# Designing a minibinder against a bacterial cytochrome c

A tryptophan, with its broad aromatic ring, is the most distinctive residue of this site on cytochrome c from a Gammaproteobacteria bacterium. The site also holds several arginines and a glycine- and alanine-rich hairpin.

Target sequence: MIGRLLLCAIFVASAGCGQSELELGERIYLQGHGADARLDYRQGPPWLARAGQGCAVCHGREGQGRIVQAGTLTGAAPALTSDVLKARGYDKQSLRRAIADGLDPSGREFSYYMPRWILSDGEMRALQRYLETL

Starting binder, 93 residues: SDTELLEKAIEKKLKEVEKKLKKKGLSLKVLKKAEKVFKKAKKYGAPNEMFIPIVFILNDLEERIKEDIDLGGVEKTVEAVGEEIEEQAEANN

In silico complex, binder last:
């Protein structure tokens, strides 16, 4: 009886907890929702906040990226898969600067369309952990 | 022109997404809202930068159709982009 109750409690607790680091990272990525509230950003298009969107609306739900090109007009959201980020020179510190400050590893600024997200240290860690799974 | 190429790309994507929705027997409601937002942007002469979110909307919709994910989140995005276009049009009066 005790062993069956423990197994049931383990399954229920695992199914009901919901706030693991990877789950927080996924929620930030897919929905732009941090630990307690929607994420804020210092710059970026206002419709992101209105829509309740995160990274995925531009970078894809699997981090596959998106390029929009019409003549000289280019809207690009690069892939965020682990192999691409490493190939482009990102480490944990440069990735933090990219997400928070809008800088690539060489220090060049991203466009207006890449928001400069405001994340706590825990939220940043969670997001980066989730990105490692892509 | 860049504007004409962008508009053609959006029109092509609208047709592609419509086919995918019909193939899965899904509602066209959200796509028709996105089409209305696109037509509004054209009517107001919105700058090319306001068409880019419409492309992202259509790509997100396409991805959700493929993955069998709820489309309500795209509807909110369509509405938010549409409101931003209207606000810019009113500010230019």
């Amino acid at each position: 009886m005790i062993g069956r109750l423990l197994l049931c409690a383990i399954f229920v607790a695992s199914a009901g907890c919901g706030q693991s680091e990877l789950e927080l990272g996924e929620r930030i990525y897919l929905q732009g929702h941090g630990a307690d509230a929607r994420l804020d950003y210092r710059q970026g298009p206002p419709w992101l906040a209105r829509a309740g969107q995160g990274c995925a609306v531009c970078h894809g739900r699997e981090g596959q990226g998106r390029i929009v090109q019409a003549g000289t007009l280019t809207g690009a959201a690069p892939a965020l898969t682990s192999d691409v980020l490493k190939a482009r020179g990102y480490d944990k510190q440069s990735l933090r600067r990219a997400i928070a400050d809008g800088l690539d590893p060489s220090g060049r600024e991203f466009s207006y369309y890449m928001p400069r997200w405001i994340l706590s240290d825990g939220e940043m860690r969670a997001l980066q952990r989730y990105l490692e799974t892509l | 022109s860049d504007t004409e190429l962008l508009e053609k790309a959006i029109e092509k994507k609208l047709k592609e997404v419509e086919k995918k929705l019909k193939k899965k027997g899904l509602s066209l409601k959200v796509l028709k809202k996105a089409e209305k937002v696109f037509k509004k942007a054209k009517k107001y002469g919105a700058p090319n930068e306001m068409f880019i979110p419409i492309v992202f909307i259509l790509n997100d919709l396409e991805e959700r159709i493929k993955e069998d994910i709820d489309l309500g989140g795209v509807e909110k995005t369509v509405e938010a982009v549409g409101e931003e276009i209207e606000e810019q049009a009113e500010a230019n009066n």

All structures and outcomes here are computed predictions, and none has been tested experimentally. Each variant is compared with the baseline, the best design so far. Replacements are always in the binder, and target residues are marked as such.

## The helix 3 and helix 4 faces and the binder's N terminus

What does Arg64Tyr do, given that Arg64 in helix 3 sits near the like-charged target Arg61?

Result: It is predicted to be tolerated, and the baseline stays. Tyr64 finds no steady partner. Binder Phe56 gains contacts while Thr77 and Glu84 lose hydrogen bonds, so gains and losses may cancel.

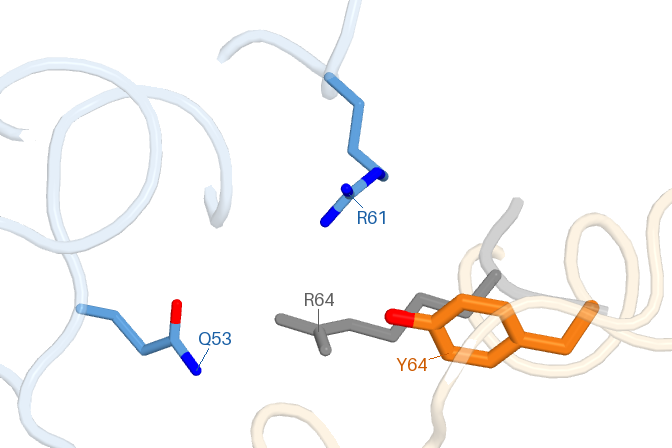
Arg64Tyr near target Gln53 and Arg61, with the old side chain gray, the new one orange and target residues blue. Only one of the repeated predictions is pictured each time, with dashes for its possible hydrogen bonds; some don't hold up in repeat predictions, and the text doesn't count them.

Asp2 in helix 1 hydrogen-bonds to target Thr72, and Glu84 in helix 4 to the backbone of target Trp47. How does Asp2Asn + Glu84Lys fare?

Result: This variant is predicted to bind far more weakly and cannot be placed reliably on the target. Either hydrogen-bonding site may have been disturbed.

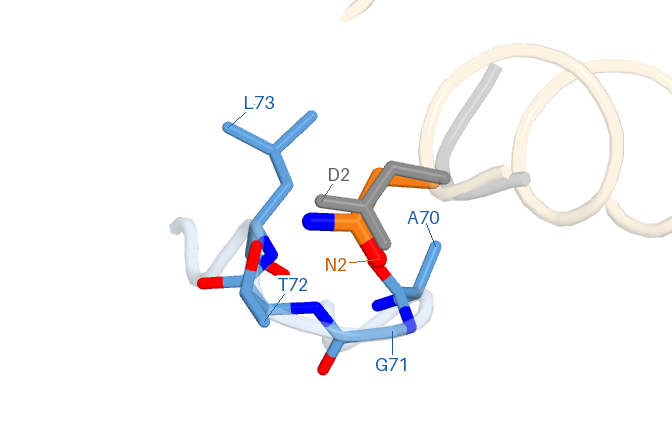
Asp2Asn, overlaid on the baseline pose, beside target Gly71, Thr72 and Leu73.

What follows from Arg64Met + Glu84Asp, which removes the charge near target Arg61 and shortens the acid touching target Pro46 and Trp47?

Result: The pair is predicted to diminish binding, leaving the binder's position uncertain. Aspartate may be too short to reach the target backbone, though it is not tested alone.

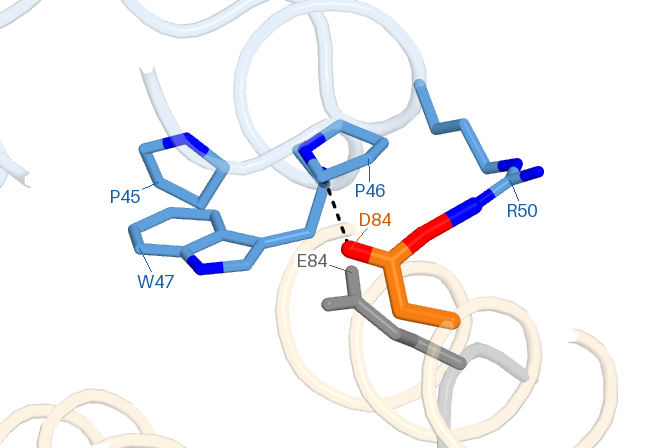
Glu84Asp beside target Pro46, Trp47 and Arg50.

In helix 3, Phe56 rests against target Cys58, Arg66 and Ala77, while Glu63 touches target Arg61 and hydrogen-bonds to target Gln64. What about Phe56Trp + Glu63Arg?

Result: It is predicted to be severely damaging, and no dependable complex emerges. Tryptophan may be too bulky, or the new arginine may be repelled by the target's own.

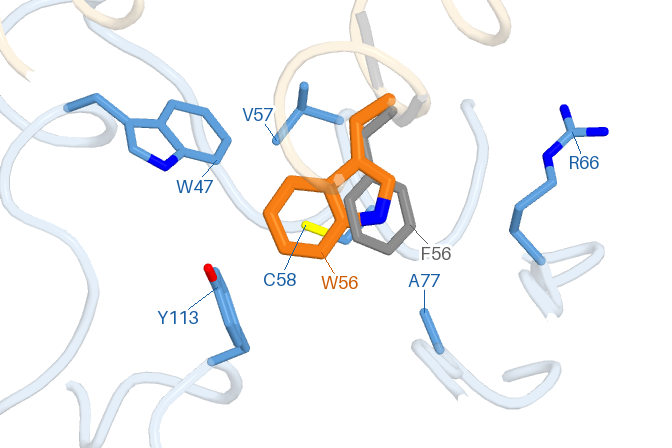
Phe56Trp, overlaid on the baseline pose, among target Cys58, Arg66 and Ala77.

Binder Val55, next to Phe56, touches target Val68. How does Val55Ile + Phe56Tyr compare?

Result: Predicted binding is essentially unchanged, so the baseline stands. Ile55 still meets target Val68, and Tyr56 keeps target Cys58 and Arg66 but loses Ala77. Similar shapes probably preserve most of the fit.

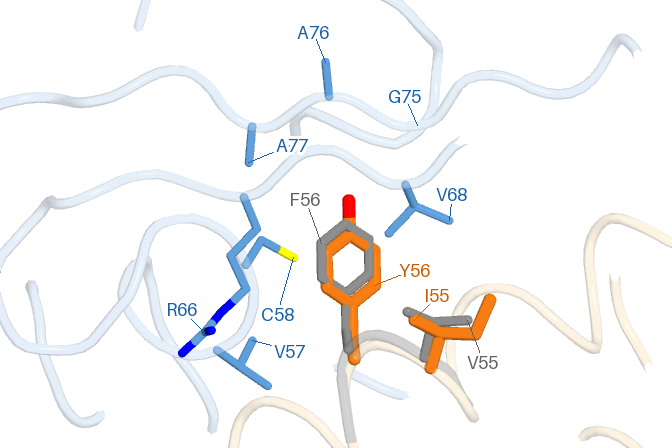
Val55Ile + Phe56Tyr with target Cys58, Arg66, Val68 and Ala77.

Binder Glu63 engages target Arg61 and Gln64, whereas Glu83 in helix 4 only grazes target Arg50. What does Glu63Phe + Glu83Tyr do?

Result: Much weaker binding is predicted, without a settled arrangement. Removing two acids near target arginines plausibly costs attraction, and phenylalanine cannot make the hydrogen bond of Glu63.

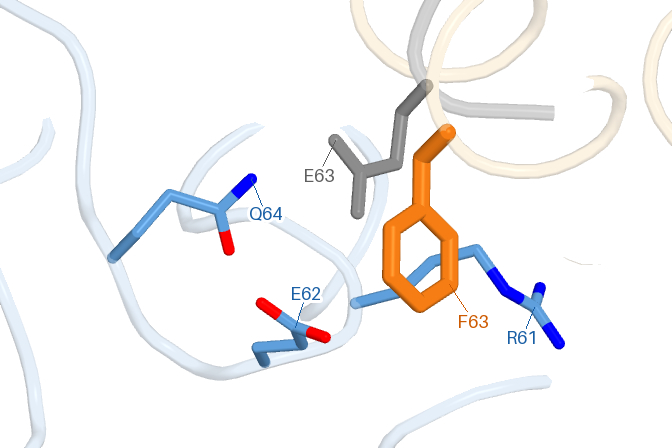
Glu63Phe near target Arg61, Glu62 and Gln64.

Binder Glu87 forms a salt bridge with target Arg50, which binder Glu83 brushes. What happens with Glu83Arg + Glu87Lys?

Result: The change is predicted to be damaging, and the binding mode becomes unclear. The likely cause is that positive charges now face an arginine in place of the salt bridge.

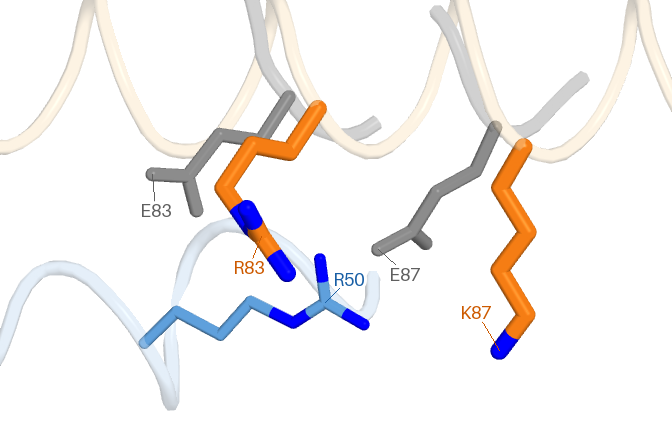
Glu83Arg + Glu87Lys beside target Arg50.

## Around target Trp47 and Arg61

Pro53 lies within helix 3, against target Trp47. What is the effect of Pro53Gly?

Result: It is predicted to boost binding and becomes the baseline. Gly53 hardly reaches target Trp47, but binder Ile57 now meets that ring and Phe56 adds target Val68, although Glu84 loses its hydrogen bond. Removing proline may let the helix settle differently.

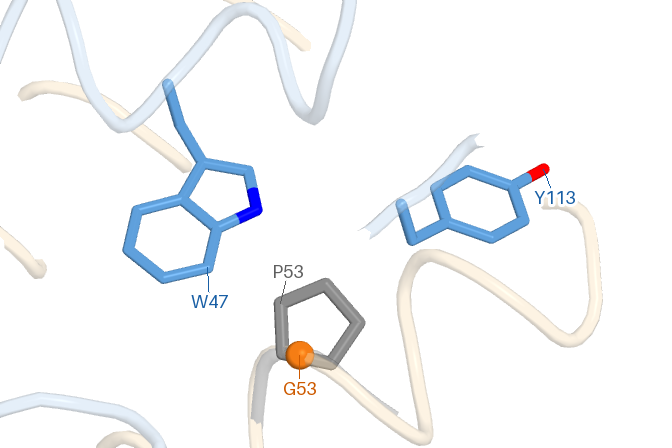
Pro53Gly with target Trp47 and Tyr113.

Binder Arg64 remains near target Arg61, and Ala80 in helix 4 touches target Arg50. How does Arg64Met + Ala80Ile fare?

Result: This variant is predicted to bind more tightly and is carried forward. Ile80 contacts target Trp47, Arg50 and Ala51, Met64 skims target Arg61, and binder Asp60 gains a salt bridge with target Arg66. Reduced repulsion, added packing or both could be responsible.

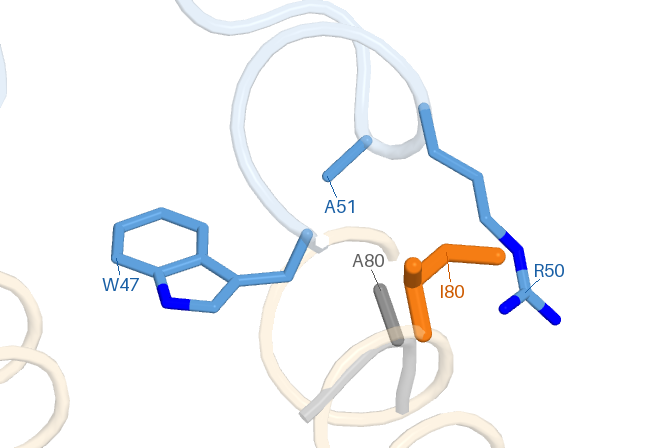
Ala80Ile with target Trp47, Arg50 and Ala51.

With Met64 making only slight contact with target Arg61, what does Met64Tyr do?

Result: It is predicted to diminish binding sharply, with no trustworthy placement. The contacts do not explain this. Tyrosine here is tolerated in the starting design, so its surroundings seem to matter.

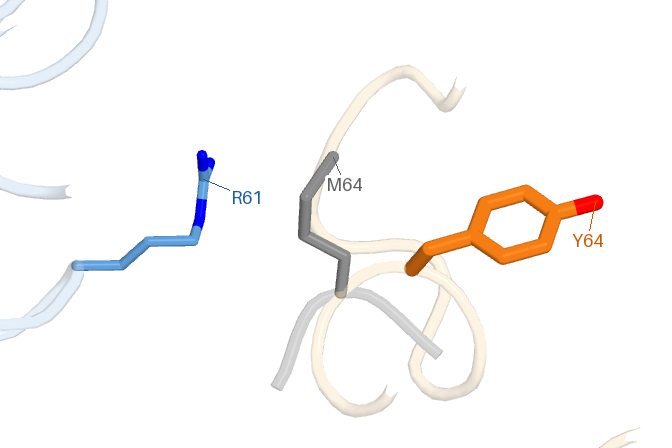
Met64Tyr beside target Arg61.

## The target hairpin and its neighbors

Leu5 in helix 1 touches target Ala70, and binder Phe56 now sits among target Cys58, Arg66, Val68, Gly75 and Ala77. What comes of Leu5Lys + Phe56Ile?

Result: The pair is predicted to be highly damaging, and the complex is poorly defined. Lysine brings charge to a nonpolar contact and isoleucine lacks the flat ring; either could explain the loss.

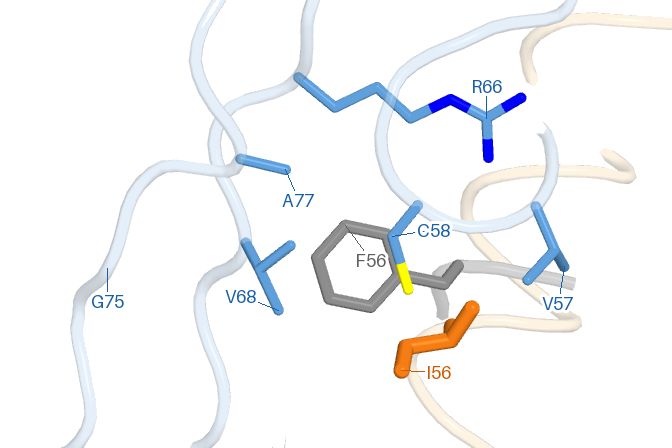
Phe56Ile among target Cys58, Arg66, Val68 and Ala77.

Binder Leu6 lies against target Ala70 and Leu73. How does Leu6Phe compare?

Result: The variant is predicted to bind more weakly. Phe6 keeps both partners and adds target Val68, but binder Ile52 loses that same valine. The ring may displace useful packing.

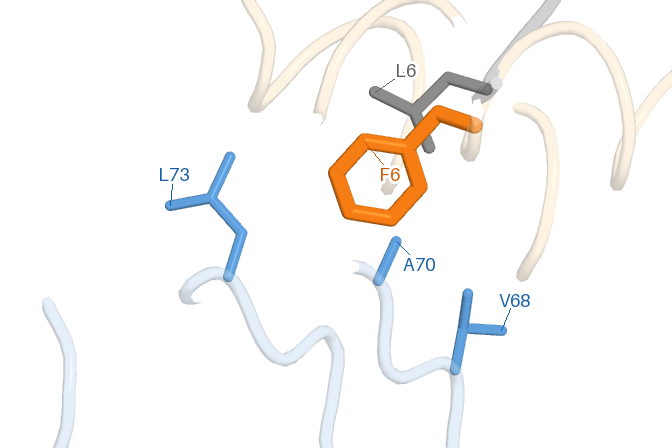
Leu6Phe with target Val68, Ala70 and Leu73.

Ala9 in helix 1 has no lasting target contact, and binder Gly53 scarcely reaches target Trp47. What does Ala9Val + Gly53Ile bring?

Result: It is predicted to be advantageous and becomes the baseline. Ile53 lies against target Trp47 and Tyr113, while Val9 brushes target Val68 and Gln69. Nearby contacts shift, with binder Ile57 leaving the tryptophan. Nonpolar bulk against two aromatic rings is a plausible benefit, though neither replacement is isolated.

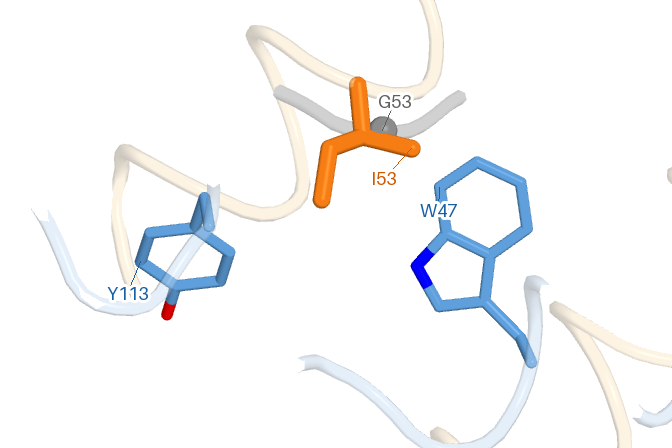
Gly53Ile with target Trp47 and Tyr113.

Binder Phe56 now contacts target Cys58, Arg66, Ala76 and Ala77. What about Phe56Asp?

Result: Far weaker binding is predicted, and the binder has no clear position. Even beside an arginine, a small acid apparently cannot replace the ring's packing.

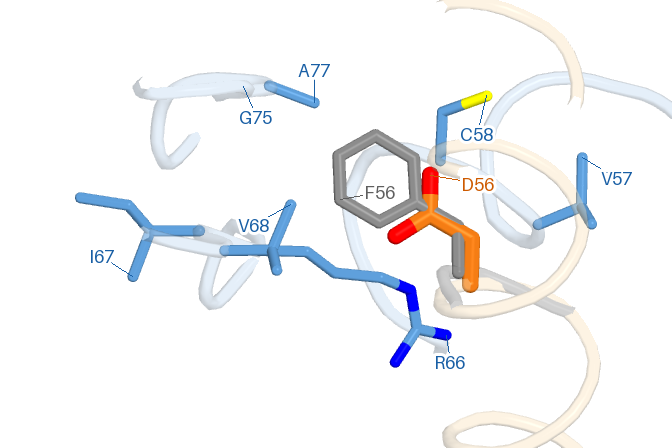
Phe56Asp, overlaid on the baseline pose, among target Cys58, Arg66 and Ala77.

## Around target Arg50 and Arg61

Asp68, in a binder loop, has no steady target partner, while binder Ile80 touches target Trp47, Arg50 and Ala51. What does Asp68Gly + Ile80Ala do?

Result: The pair is predicted to be tolerated but is not carried forward. Gly68 also lacks a partner, and Ala80 reaches the same residues as isoleucine. This suggests that bulk at position 80 is dispensable in this baseline.

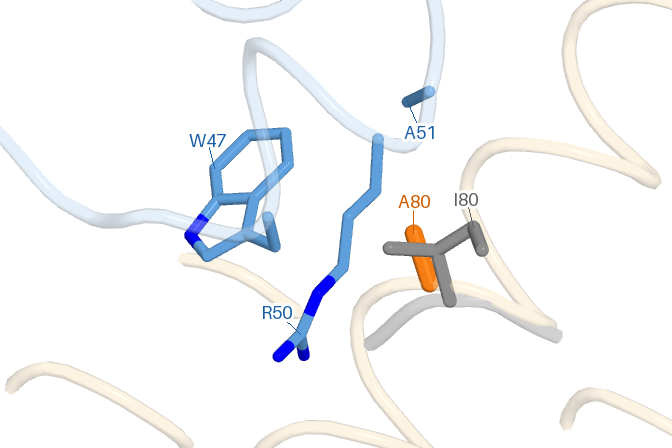
Ile80Ala with target Trp47, Arg50 and Ala51.

In helix 3, Asp60 forms a salt bridge with target Arg66, and Met64 now rests on target Arg61. How does Asp60Phe + Met64Tyr fare?

Result: It is predicted to boost binding and becomes the baseline. Phe60 trades the salt bridge for packing against target Gln53, Ala56, Val57 and Arg61. Tyr64 lies against that arginine, and binder Glu67 gains a salt bridge to it. Since Met64Tyr alone is predicted to be very damaging in an earlier baseline, tyrosine may depend on Phe60 or on the intervening replacements.

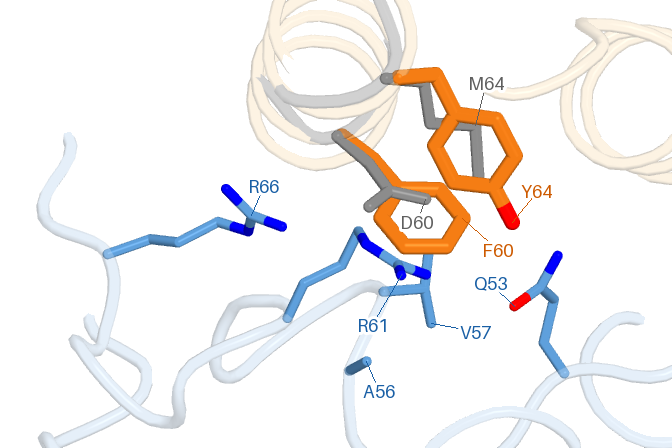
Asp60Phe + Met64Tyr with target Gln53, Ala56, Val57, Arg61 and Arg66.

## The whole interface

The best design carries Ala9Val + Pro53Ile + Asp60Phe + Arg64Tyr + Ala80Ile and is predicted to bind far more tightly than the start.

Final sequence: SDTELLEKVIEKKLKEVEKKLKKKGLSLKVLKKAEKVFKKAKKYGAPNEMFIIIVFILNFLEEYIKEDIDLGGVEKTVEIVGEEIEEQAEANN

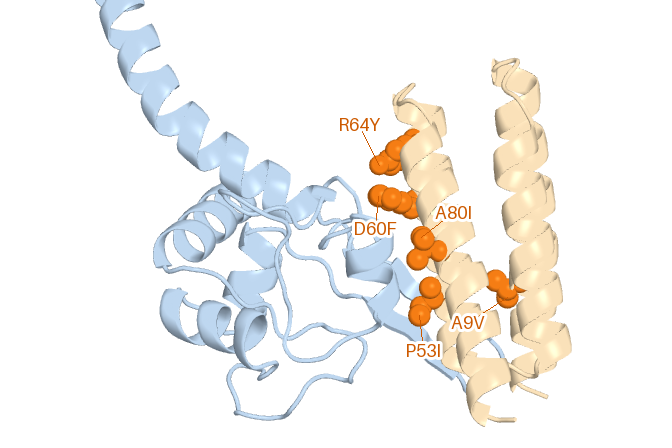
The final complex, with the target pale blue, the binder pale orange and side chains that differ from the start as orange spheres.

The predictions favor a nonpolar center on binder helix 3. This means isoleucine at 53 against target Trp47 and Tyr113, and phenylalanine or tyrosine at 56 against target Cys58 and Arg66. Phenylalanine at 60 is favored together with tyrosine at 64, around target Arg61. Position 80 accepts alanine or isoleucine.

Around that center, the favored designs keep binder Leu5 and Leu6 on the hairpin, hydrogen-bonding acids at 2, 63 and 84, and glutamates at 83 and 87 facing target Arg50. Most evidence for these comes from paired replacements.

The predictions disfavor aspartate at 56 and phenylalanine at 6, and show no benefit from introducing tyrosine at 64 alone. Paired variants also argue, less directly, against tryptophan or isoleucine at 56 and against positive charges facing the target's arginines.